Q: The target is a DUF5615 domain-containing protein: MKFVADENLDRQVVERLRGDGHVVWYVAEMAPGVSDQDVLNLANHEQAVLVTADKDFGELVFRQHLLSPGVILLRLTELLPTVKAEVLARAITGHMKEMAGNFVVVSHRAIRIRQSRT

The starting binder is an antibody Fv: VH: QVQLVESGGGVVRPGRSLRLSCAASGFTGDSAAENWVRQAPGKGLEWVAYIWLGELFKYYRDSVKGRFTISRDDSKNTLYLQMNSLRTEDTAVYYCARIGLESETDEGATIDPEVWGLGTTVTVSS VL: DIVMTQSPLSLSVTPGEPASISCRSSQSLDDFDGSILLDWYLQKPGHSPQLLIYLVSYRASGVPDRFSGSGSGTEYTLKISRVEAEDVGVYYCMQSTELPDTFGQGTKLEIK

Folding the sequences together gives this model.
């Protein structure tokens, strides 16, 4: 799959996704001055799923329908970065077909999949 | 389908240790979190600890941190709770529980079956 | 930790009459996606807990439609439209929005 990883996402998560064969644009590796709108434009143009740990950004994108390829929000802030990477990798393996075009929340309890609301 | 059976409860003095076991029969998915929940005599339910993704991460309520250890043996399909330095306030029925995966769409919601064991009793008294 | 406070802690109901149980959280359980991870459990005498309601208002498999849940923010309600003898037990709300998962104190329902 293709992903855009938000700058606040742990590097270990990005490295795991790349090691699993996914294409990842990591915002922390992009030039200074890249805006949230630039990130969203890239993700929509490339049909890449946004991966973020930023609840406020995730909420904005979801409620305003800003991203057609989908969003994955990691709500795992108390976990070690390598554990977050494993959780995300397993979620993708188990639910890849349901993730495209949807809002997916990965939390301590389970994986929640939300479609766009009207 | 999936059944959970706890064992290892007993009567012990404060400061002693017990190890609880929770044997699962039937299929257990890797994506579901496994928990220990306890209930003191005449009291409500209290979450104790959980483990997810084999043993990749573990969490404890503050009152048991450093004393209790949750673990799993995948080859035996068994969840454990090692309880050290037991206190009288640890007296309870201990349940293991497997929390179901929730899915919500615009068309509605579903949940995988949630499974609870029958409980095992731990009594800590002098 | 999010504190869940139930009221009443005990109630006695004539069979066939309605019952209502409230649950208040110490902070909003609203998630940004409109999801609220608030569940209701029934523990019948001598049994382990069983799930009744999940995501505020969805009935678990096999739960009669006389059970309904509602609420948002910090206020949640479980209603039983017509109490039956089999409804006796202790009802708990539980949130799983933030670690650790936390339960209310329980509400004991008895038949008059």
């Amino acid at each position: 799959m293709k992903f855009v990883a938000d700058e606040n996402l742990d590097r270990q998560v990005v490295e795991r996704l790349r090691g699993d064969g996914h294409v990842v644009w990591y915002v922390a590796e992009m030039a200074p001055g890249v805006s949230d709108q630039d990130v969203l434009n890239l993700a929509n143009h490339e049909q890449a799923v946004l991966v973020t740990a930023d609840k406020d950004f995730g909420e904005l994108v979801f409620r305003q329908h800003l991203l057609s390829p989908g969003v994955i929000l990691l709500r795992l802030t108390e976990l070690l970065p390598t554990v977050k990477a494993e959780v995300l990798a397993r979620a993708i393996t188990g639910h890849m077909k349901e993730m495209a075009g949807n809002f997916v929340v990965v939390s301590h309890r389970a994986i929640r999949i939300r479609q766009s609301r009207t | 389908q999936v059944q959970l059976v706890e064992s290892g409860g007993g009567v012990v003095r404060p400061g002693r240790s017990l190890r609880l076991s929770c044997a699962a029969s039937g299929f257990t998915g890797d994506s579901a979190a496994e928990n220990w929940v306890r209930q003191a005599p005449g009291k409500g339910l209290e979450w104790v600890a959980y483990i997810w993704l084999g043993e990749l991460f573990k969490y404890y309520r503050d009152s048991v941190k450093g004393r209790f250890t949750i673990s799993r043996d995948d080859s035996k399909n068994t969840l454990y709770l090692q309880m050290n330095s037991l206190r009288t306030e640890d007296t309870a029925v201990y349940y293991c529980a497997r929390i179901g995966l929730e899915s919500e769409t615009d068309e509605g919601a579903t949940i995988d079956p949630e499974v609870w064991g029958l409980g095992t009793t731990v009594t800590v008294s002098s | 930790d999010i504190v869940m406070t139930q009221s009443p802690l005990s109630l006695s109901v004539t069979p066939g009459e309605p019952a209502s149980i409230s649950c208040r959280s110490s902070q909003s359980l609203d998630d940004f996606d409109g999801s609220i991870l608030l569940d209701w459990y029934l523990q019948k005498p001598g049994h382990s807990p069983q799930l009744l309601i999940y995501l505020v208002s969805y009935r678990a498999s096999g739960v009669p439609d006389r059970f309904s849940g509602s609420g948002s923010g910090t206020e949640y309600t479980l209603k039983i439209s017509r109490v039956e003898a089999e409804d006796v037990g202790v009802y708990y709300c539980m949130q799983s929005t933030e670690l650790p998962d936390t339960f209310g104190q329980g509400t004991k329902l008895e038949i008059k």

Where do they meet?

A: The site spans a helix carrying Val87 and Arg90, a loop and strand from Ser107 to Arg114, and a patch around Leu73 and Phe103. None of these binders has been made or assayed, so structures and outcomes are all predictions. Binder residues are marked heavy or light, unmarked ones belong to the target, and numbering is sequential along each chain. Each step starts from the template, the best design so far.

Q: What does methionine in place of heavy Trp52 do?

A: The predicted effect is neutral, so the template stays. In CDR-H2, tryptophan lies against Val87, Ser107 and His108, whereas methionine only grazes His108. Contacts gained elsewhere may compensate.

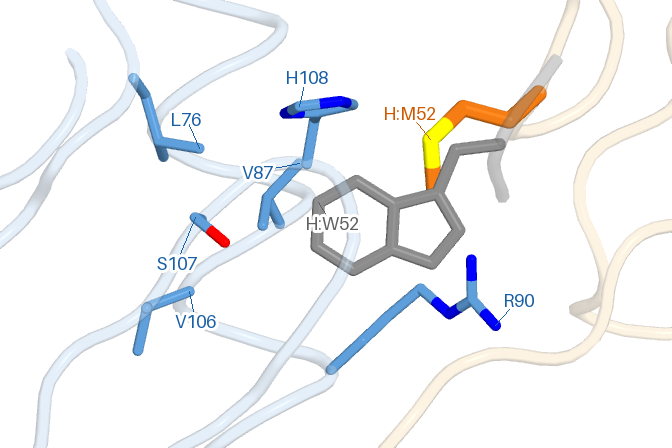
Methionine (orange) in place of heavy Trp52 (gray), with target residues including Val87, Ser107 and His108 in blue. Here and below, any dashes link polar atoms that lie close in one sampled model; only those that persist from model to model count as bonds in the text.

Q: And lysine in place of light Asp101?

A: The predicted effect is negative. This CDR-L3 aspartate only brushes His108, and the variant cannot be placed reliably. An added positive charge may be unwelcome at such an arginine-rich site.

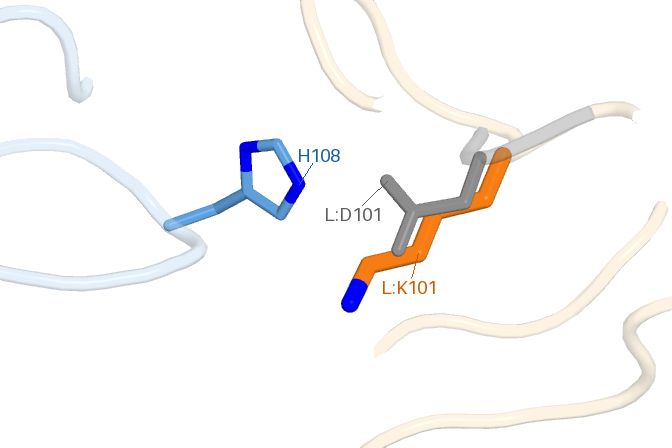
Lysine in place of light Asp101, overlaid on the template's pose near His108.

Q: What about phenylalanine in place of heavy Tyr59, with isoleucine in place of heavy Glu102?

A: The predicted effect is strongly positive, and this becomes the template. In CDR-H3, glutamate only skims the stretch from Arg109 to Arg112. Isoleucine rests against Arg109 and Ala110, and its backbone hydrogen-bonds to those of Arg109 and Ile111, much as neighbouring strands pair. Heavy position 59 makes no lasting contact either way, so isoleucine is the likelier cause, though this step cannot separate them.

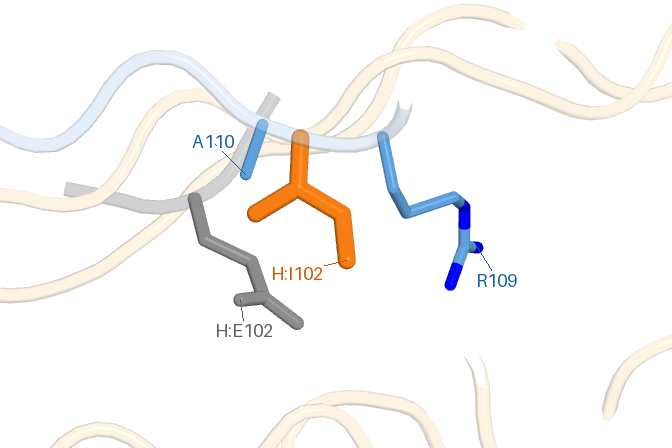
Isoleucine in place of heavy Glu102, with Arg109 and Ala110.

Q: Isoleucine in place of heavy Leu53, with phenylalanine in place of heavy Ile102?

A: Together they have a negative predicted effect. Phenylalanine reaches Arg112, but the backbone bonds to Arg109 and Ile111 disappear. In CDR-H2, isoleucine keeps Val87 and Arg90 but loses Glu86. Either loss could matter.

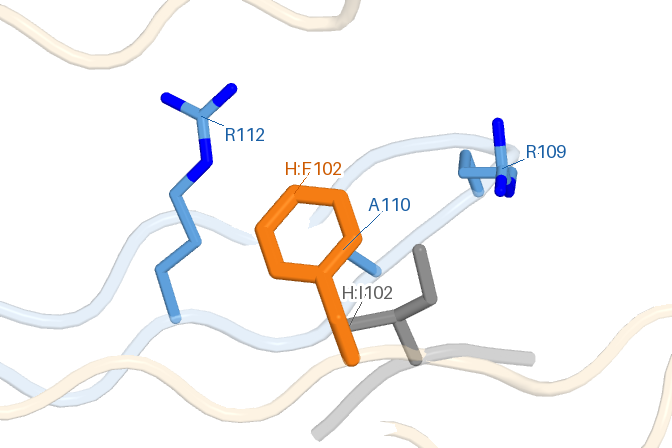
Phenylalanine in place of heavy Ile102, with Arg109, Ala110 and Arg112.

Q: How does phenylalanine fare in place of heavy Leu101?

A: Its predicted effect is positive, and it joins the template. This CDR-H3 leucine touches Arg109, Ala110 and Ile111. Phenylalanine keeps these and adds His108, suggesting that the broader ring covers this stretch more fully.

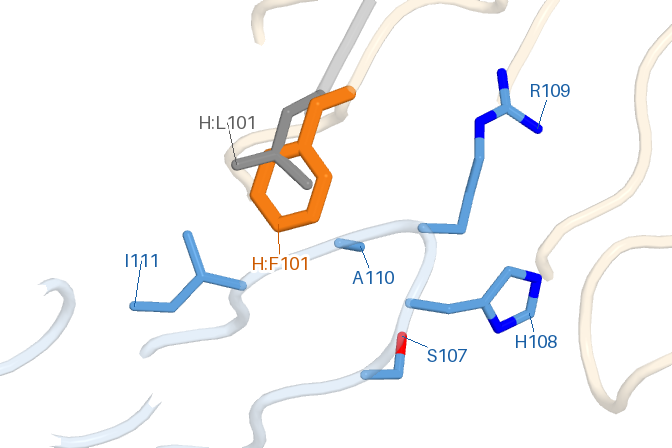
Phenylalanine in place of heavy Leu101, with Ser107 through Ile111.

Q: Proline in place of light Asp31, with threonine in place of light Ile36?

A: The predicted effect is neutral, and neither is kept. In CDR-L1, proline gives up aspartate's salt bridges to Arg75 and Arg112, but also removes a negative charge near Glu59. That relief, and a new bridge from heavy Glu104 to Arg112, may offset the loss. Light position 36 has no stable contact in either form.

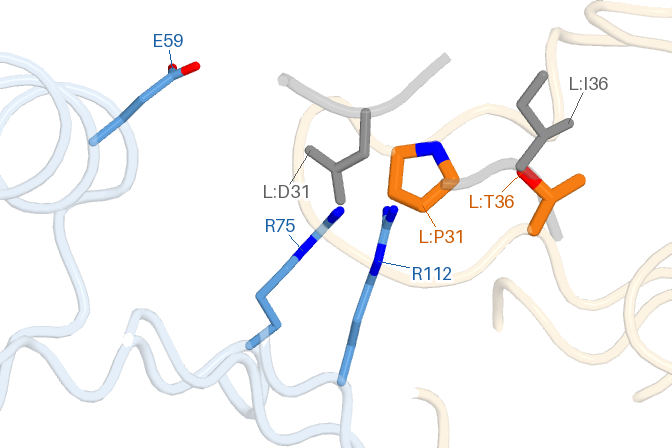
Proline and threonine in place of light Asp31 and Ile36, with target Glu59, Arg75 and Arg112.

Q: What happens with glutamate in place of light Leu99?

A: Here the predicted effect is negative. Like leucine, glutamate sits against His108, and it adds hydrogen bonds to His108 and Thr77. However, heavy Tyr50 loses its bond to the His108 backbone. The new bonds may not repay the cost of stripping water from a charged group.

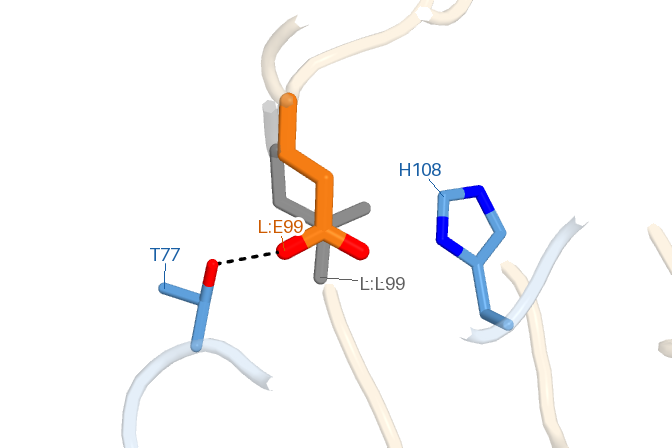
Glutamate in place of light Leu99, with Thr77 and His108.

Q: Aspartate in place of heavy Glu55?

A: The prediction is essentially unchanged, and the template stands. Neither acid makes a lasting target contact from this CDR-H2 position.

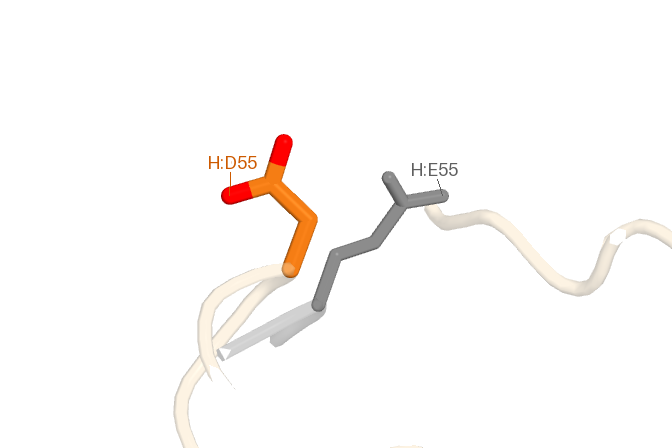
Aspartate in place of heavy Glu55, with no target residue near enough to draw.

Q: And isoleucine in place of light Asp39?

A: The predicted effect is neutral, so aspartate stays. Its salt bridge from CDR-L1 to Arg109 gives way to a glancing touch. The contacts do not explain why this is tolerated.

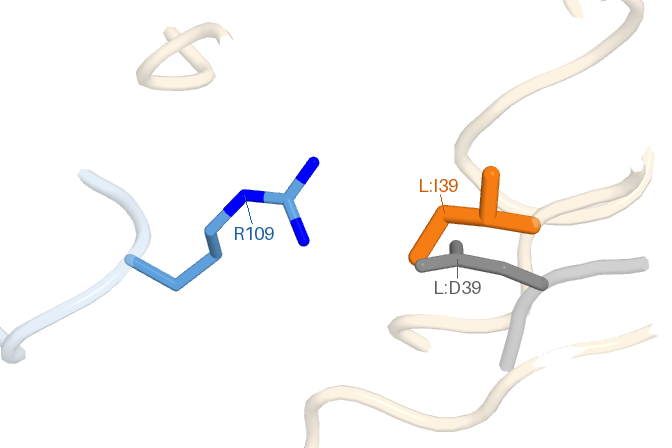
Isoleucine in place of light Asp39, with Arg109.

Q: Serine in place of light Leu99, with leucine in place of light Asp101?

A: This pair's predicted effect is negative. Serine loses the packing against His108, and the new leucine cannot reproduce aspartate's hydrogen bond to it. Heavy Tyr50 also loses its bond there. A looser hold on His108 is the likely cause, with each substitution's share unknown.

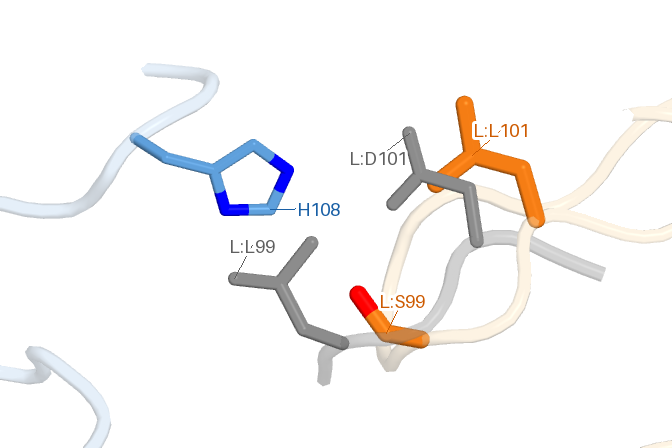
Serine and leucine in place of light Leu99 and Asp101, with target His108.

Q: What about threonine in place of light Ser96, with glutamine in place of light Glu98?

A: A neutral predicted effect leaves the template as it is. Both are conservative CDR-L3 substitutions: threonine preserves serine's packing and hydrogen bond with Arg109, and glutamine, like glutamate, hardly reaches His108.

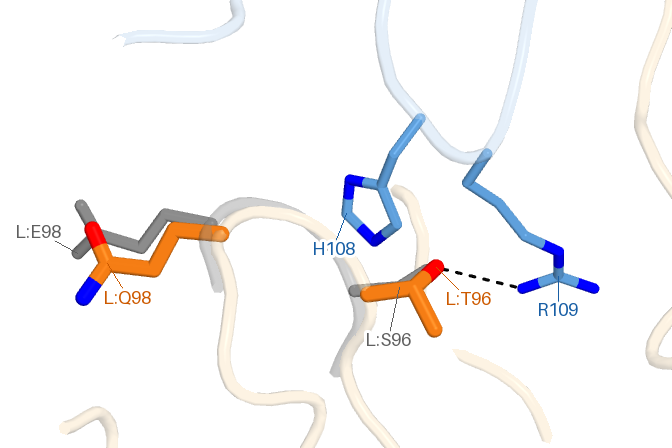
Threonine and glutamine in place of light Ser96 and Glu98, with target His108 and Arg109.

Q: Glutamate in place of light Ser96, with asparagine in place of light Leu99?

A: The predicted effect is strongly negative. Glutamate trades serine's hydrogen bond for a salt bridge with Arg109, but asparagine retains little of leucine's contact with His108. That loss fits the other polar replacements of light Leu99, although glutamate may contribute too.

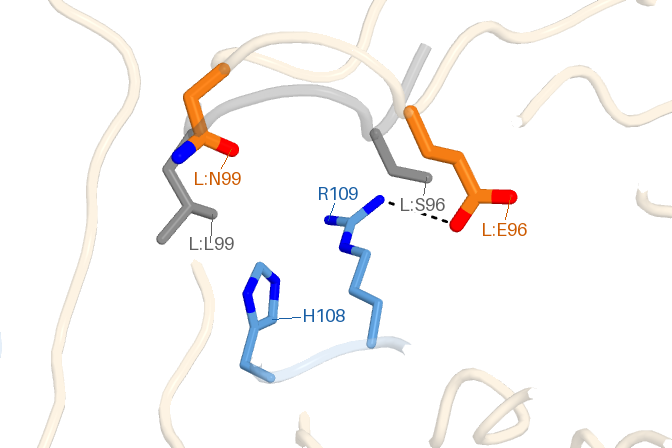
Glutamate and asparagine in place of light Ser96 and Leu99, with target His108 and Arg109.

Q: Methionine in place of heavy Leu53, with tyrosine in place of heavy Ile111?

A: These have a strongly negative predicted effect. Methionine adds Val87 to leucine's contact with Arg90. In CDR-H3, isoleucine only brushes Arg109, while tyrosine leans on the target's Glu98. The binder shifts, and heavy Ile102 loses Ala110. Tyrosine's bulk may drive the movement, but neither substitution is seen alone.

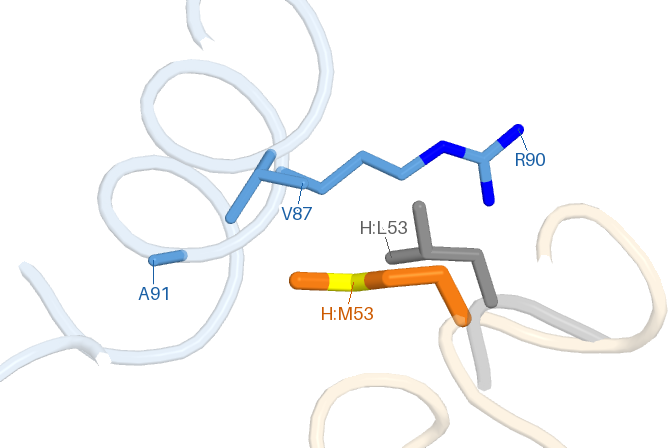
Methionine in place of heavy Leu53, with the template overlaid on the new pose near Val87, Arg90 and Ala91.

Q: What does leucine in place of heavy Ser31 do?

A: The predicted effect is positive, and the template takes it on. In CDR-H1, serine hydrogen-bonds to Arg90, whereas leucine lies against it. Heavy Asp30 gains a backbone hydrogen bond to Arg90, and heavy Leu53 regains Val87. Arginine has a long hydrocarbon stem, which plausibly suits a nonpolar neighbour.

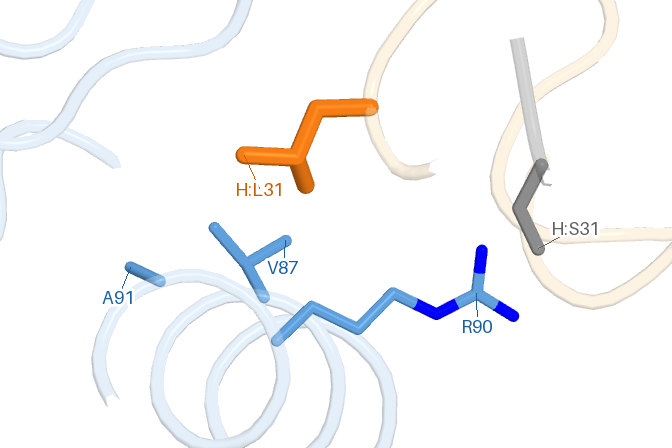
Leucine in place of heavy Ser31, with the earlier binder overlaid on the new pose near Val87, Arg90 and Ala91.

Q: Glutamine in place of heavy Ile99?

A: That has a negative predicted effect. Both side chains meet Arg109 from CDR-H3, while elsewhere heavy Phe57 loses Val83 and Arg114 gains partners. The contacts give no clear reason, though a polar amide may suit this spot less than a branched hydrocarbon.

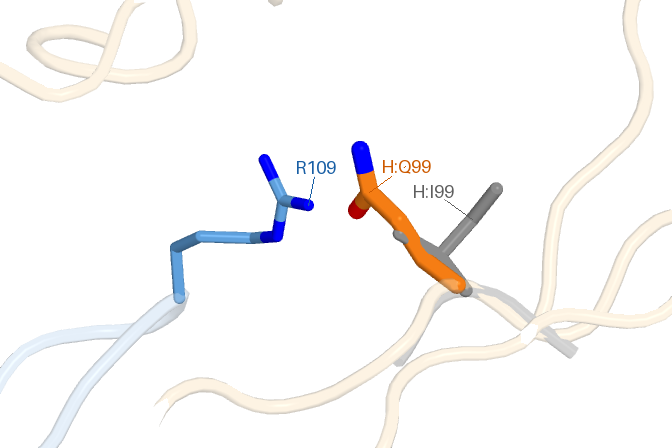
Glutamine in place of heavy Ile99, with Arg109.

Q: And tyrosine in place of heavy Ile102?

A: The predicted effect is strongly negative. Tyrosine keeps isoleucine's packing and backbone bonds, and adds a hydrogen bond to Arg109. Yet heavy Ile99 loses Arg109, and light Asp101 loses its bond to His108. A large ring may disturb its surroundings here, which would also fit the step with phenylalanine at this position.

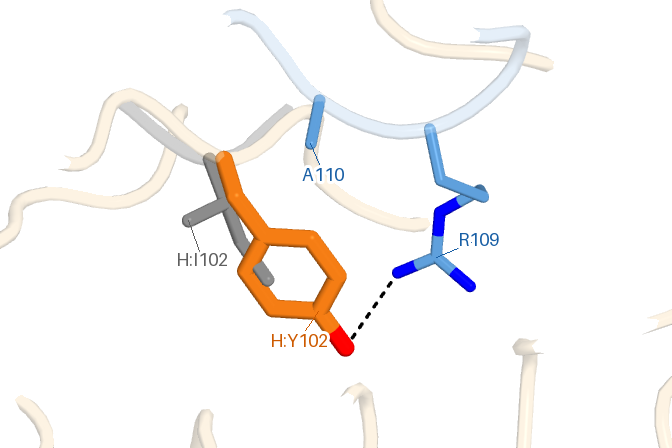
Tyrosine in place of heavy Ile102, with Arg109 and Ala110.

Q: Which design comes out best?

A: The one carrying heavy Leu31, Phe59, Phe101 and Ile102, with the light chain unchanged. Relative to the start, the predicted effect is strongly positive, and the interface is modelled with confidence.

Its sequence is: VH: QVQLVESGGGVVRPGRSLRLSCAASGFTGDLAAENWVRQAPGKGLEWVAYIWLGELFKFYRDSVKGRFTISRDDSKNTLYLQMNSLRTEDTAVYYCARIGFISETDEGATIDPEVWGLGTTVTVSS VL: DIVMTQSPLSLSVTPGEPASISCRSSQSLDDFDGSILLDWYLQKPGHSPQLLIYLVSYRASGVPDRFSGSGSGTEYTLKISRVEAEDVGVYYCMQSTELPDTFGQGTKLEIK

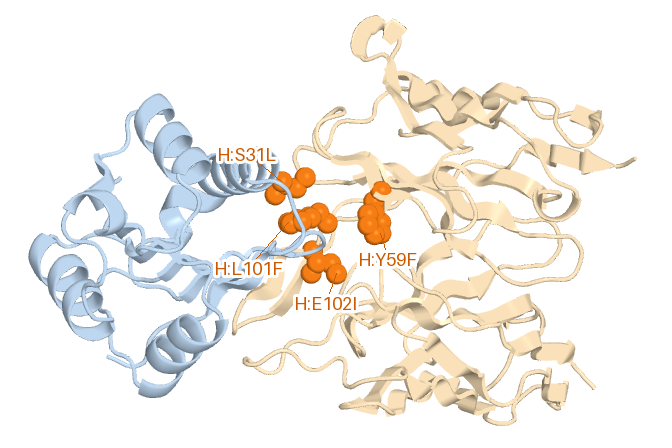
The final complex, with the target pale blue, the binder pale orange and the substituted side chains as orange spheres.

Q: So what does this target want from a binder?

A: The predictions favor a CDR-H3 that pairs its backbone with the target from Arg109 to Ile113 and carries nonpolar side chains: isoleucine at heavy 99 and 102, and phenylalanine at heavy 101. They also favor leucine at heavy 31 against Arg90, and leucine at light 99 with aspartate at light 101 around His108. Hydrophobic CDR-H2 residues cover the helix and light Phe32 covers the Phe103 patch. Acidic residues meet the arginines, although some of those salt bridges appear dispensable.

The predictions disfavor aromatic rings at heavy 102, glutamine at heavy 99, polar residues at light 99, lysine at light 101, and heavy Met53 combined with heavy Tyr111. In these models, an extra hydrogen bond or salt bridge does not make up for a poorer fit around His108 and Arg109.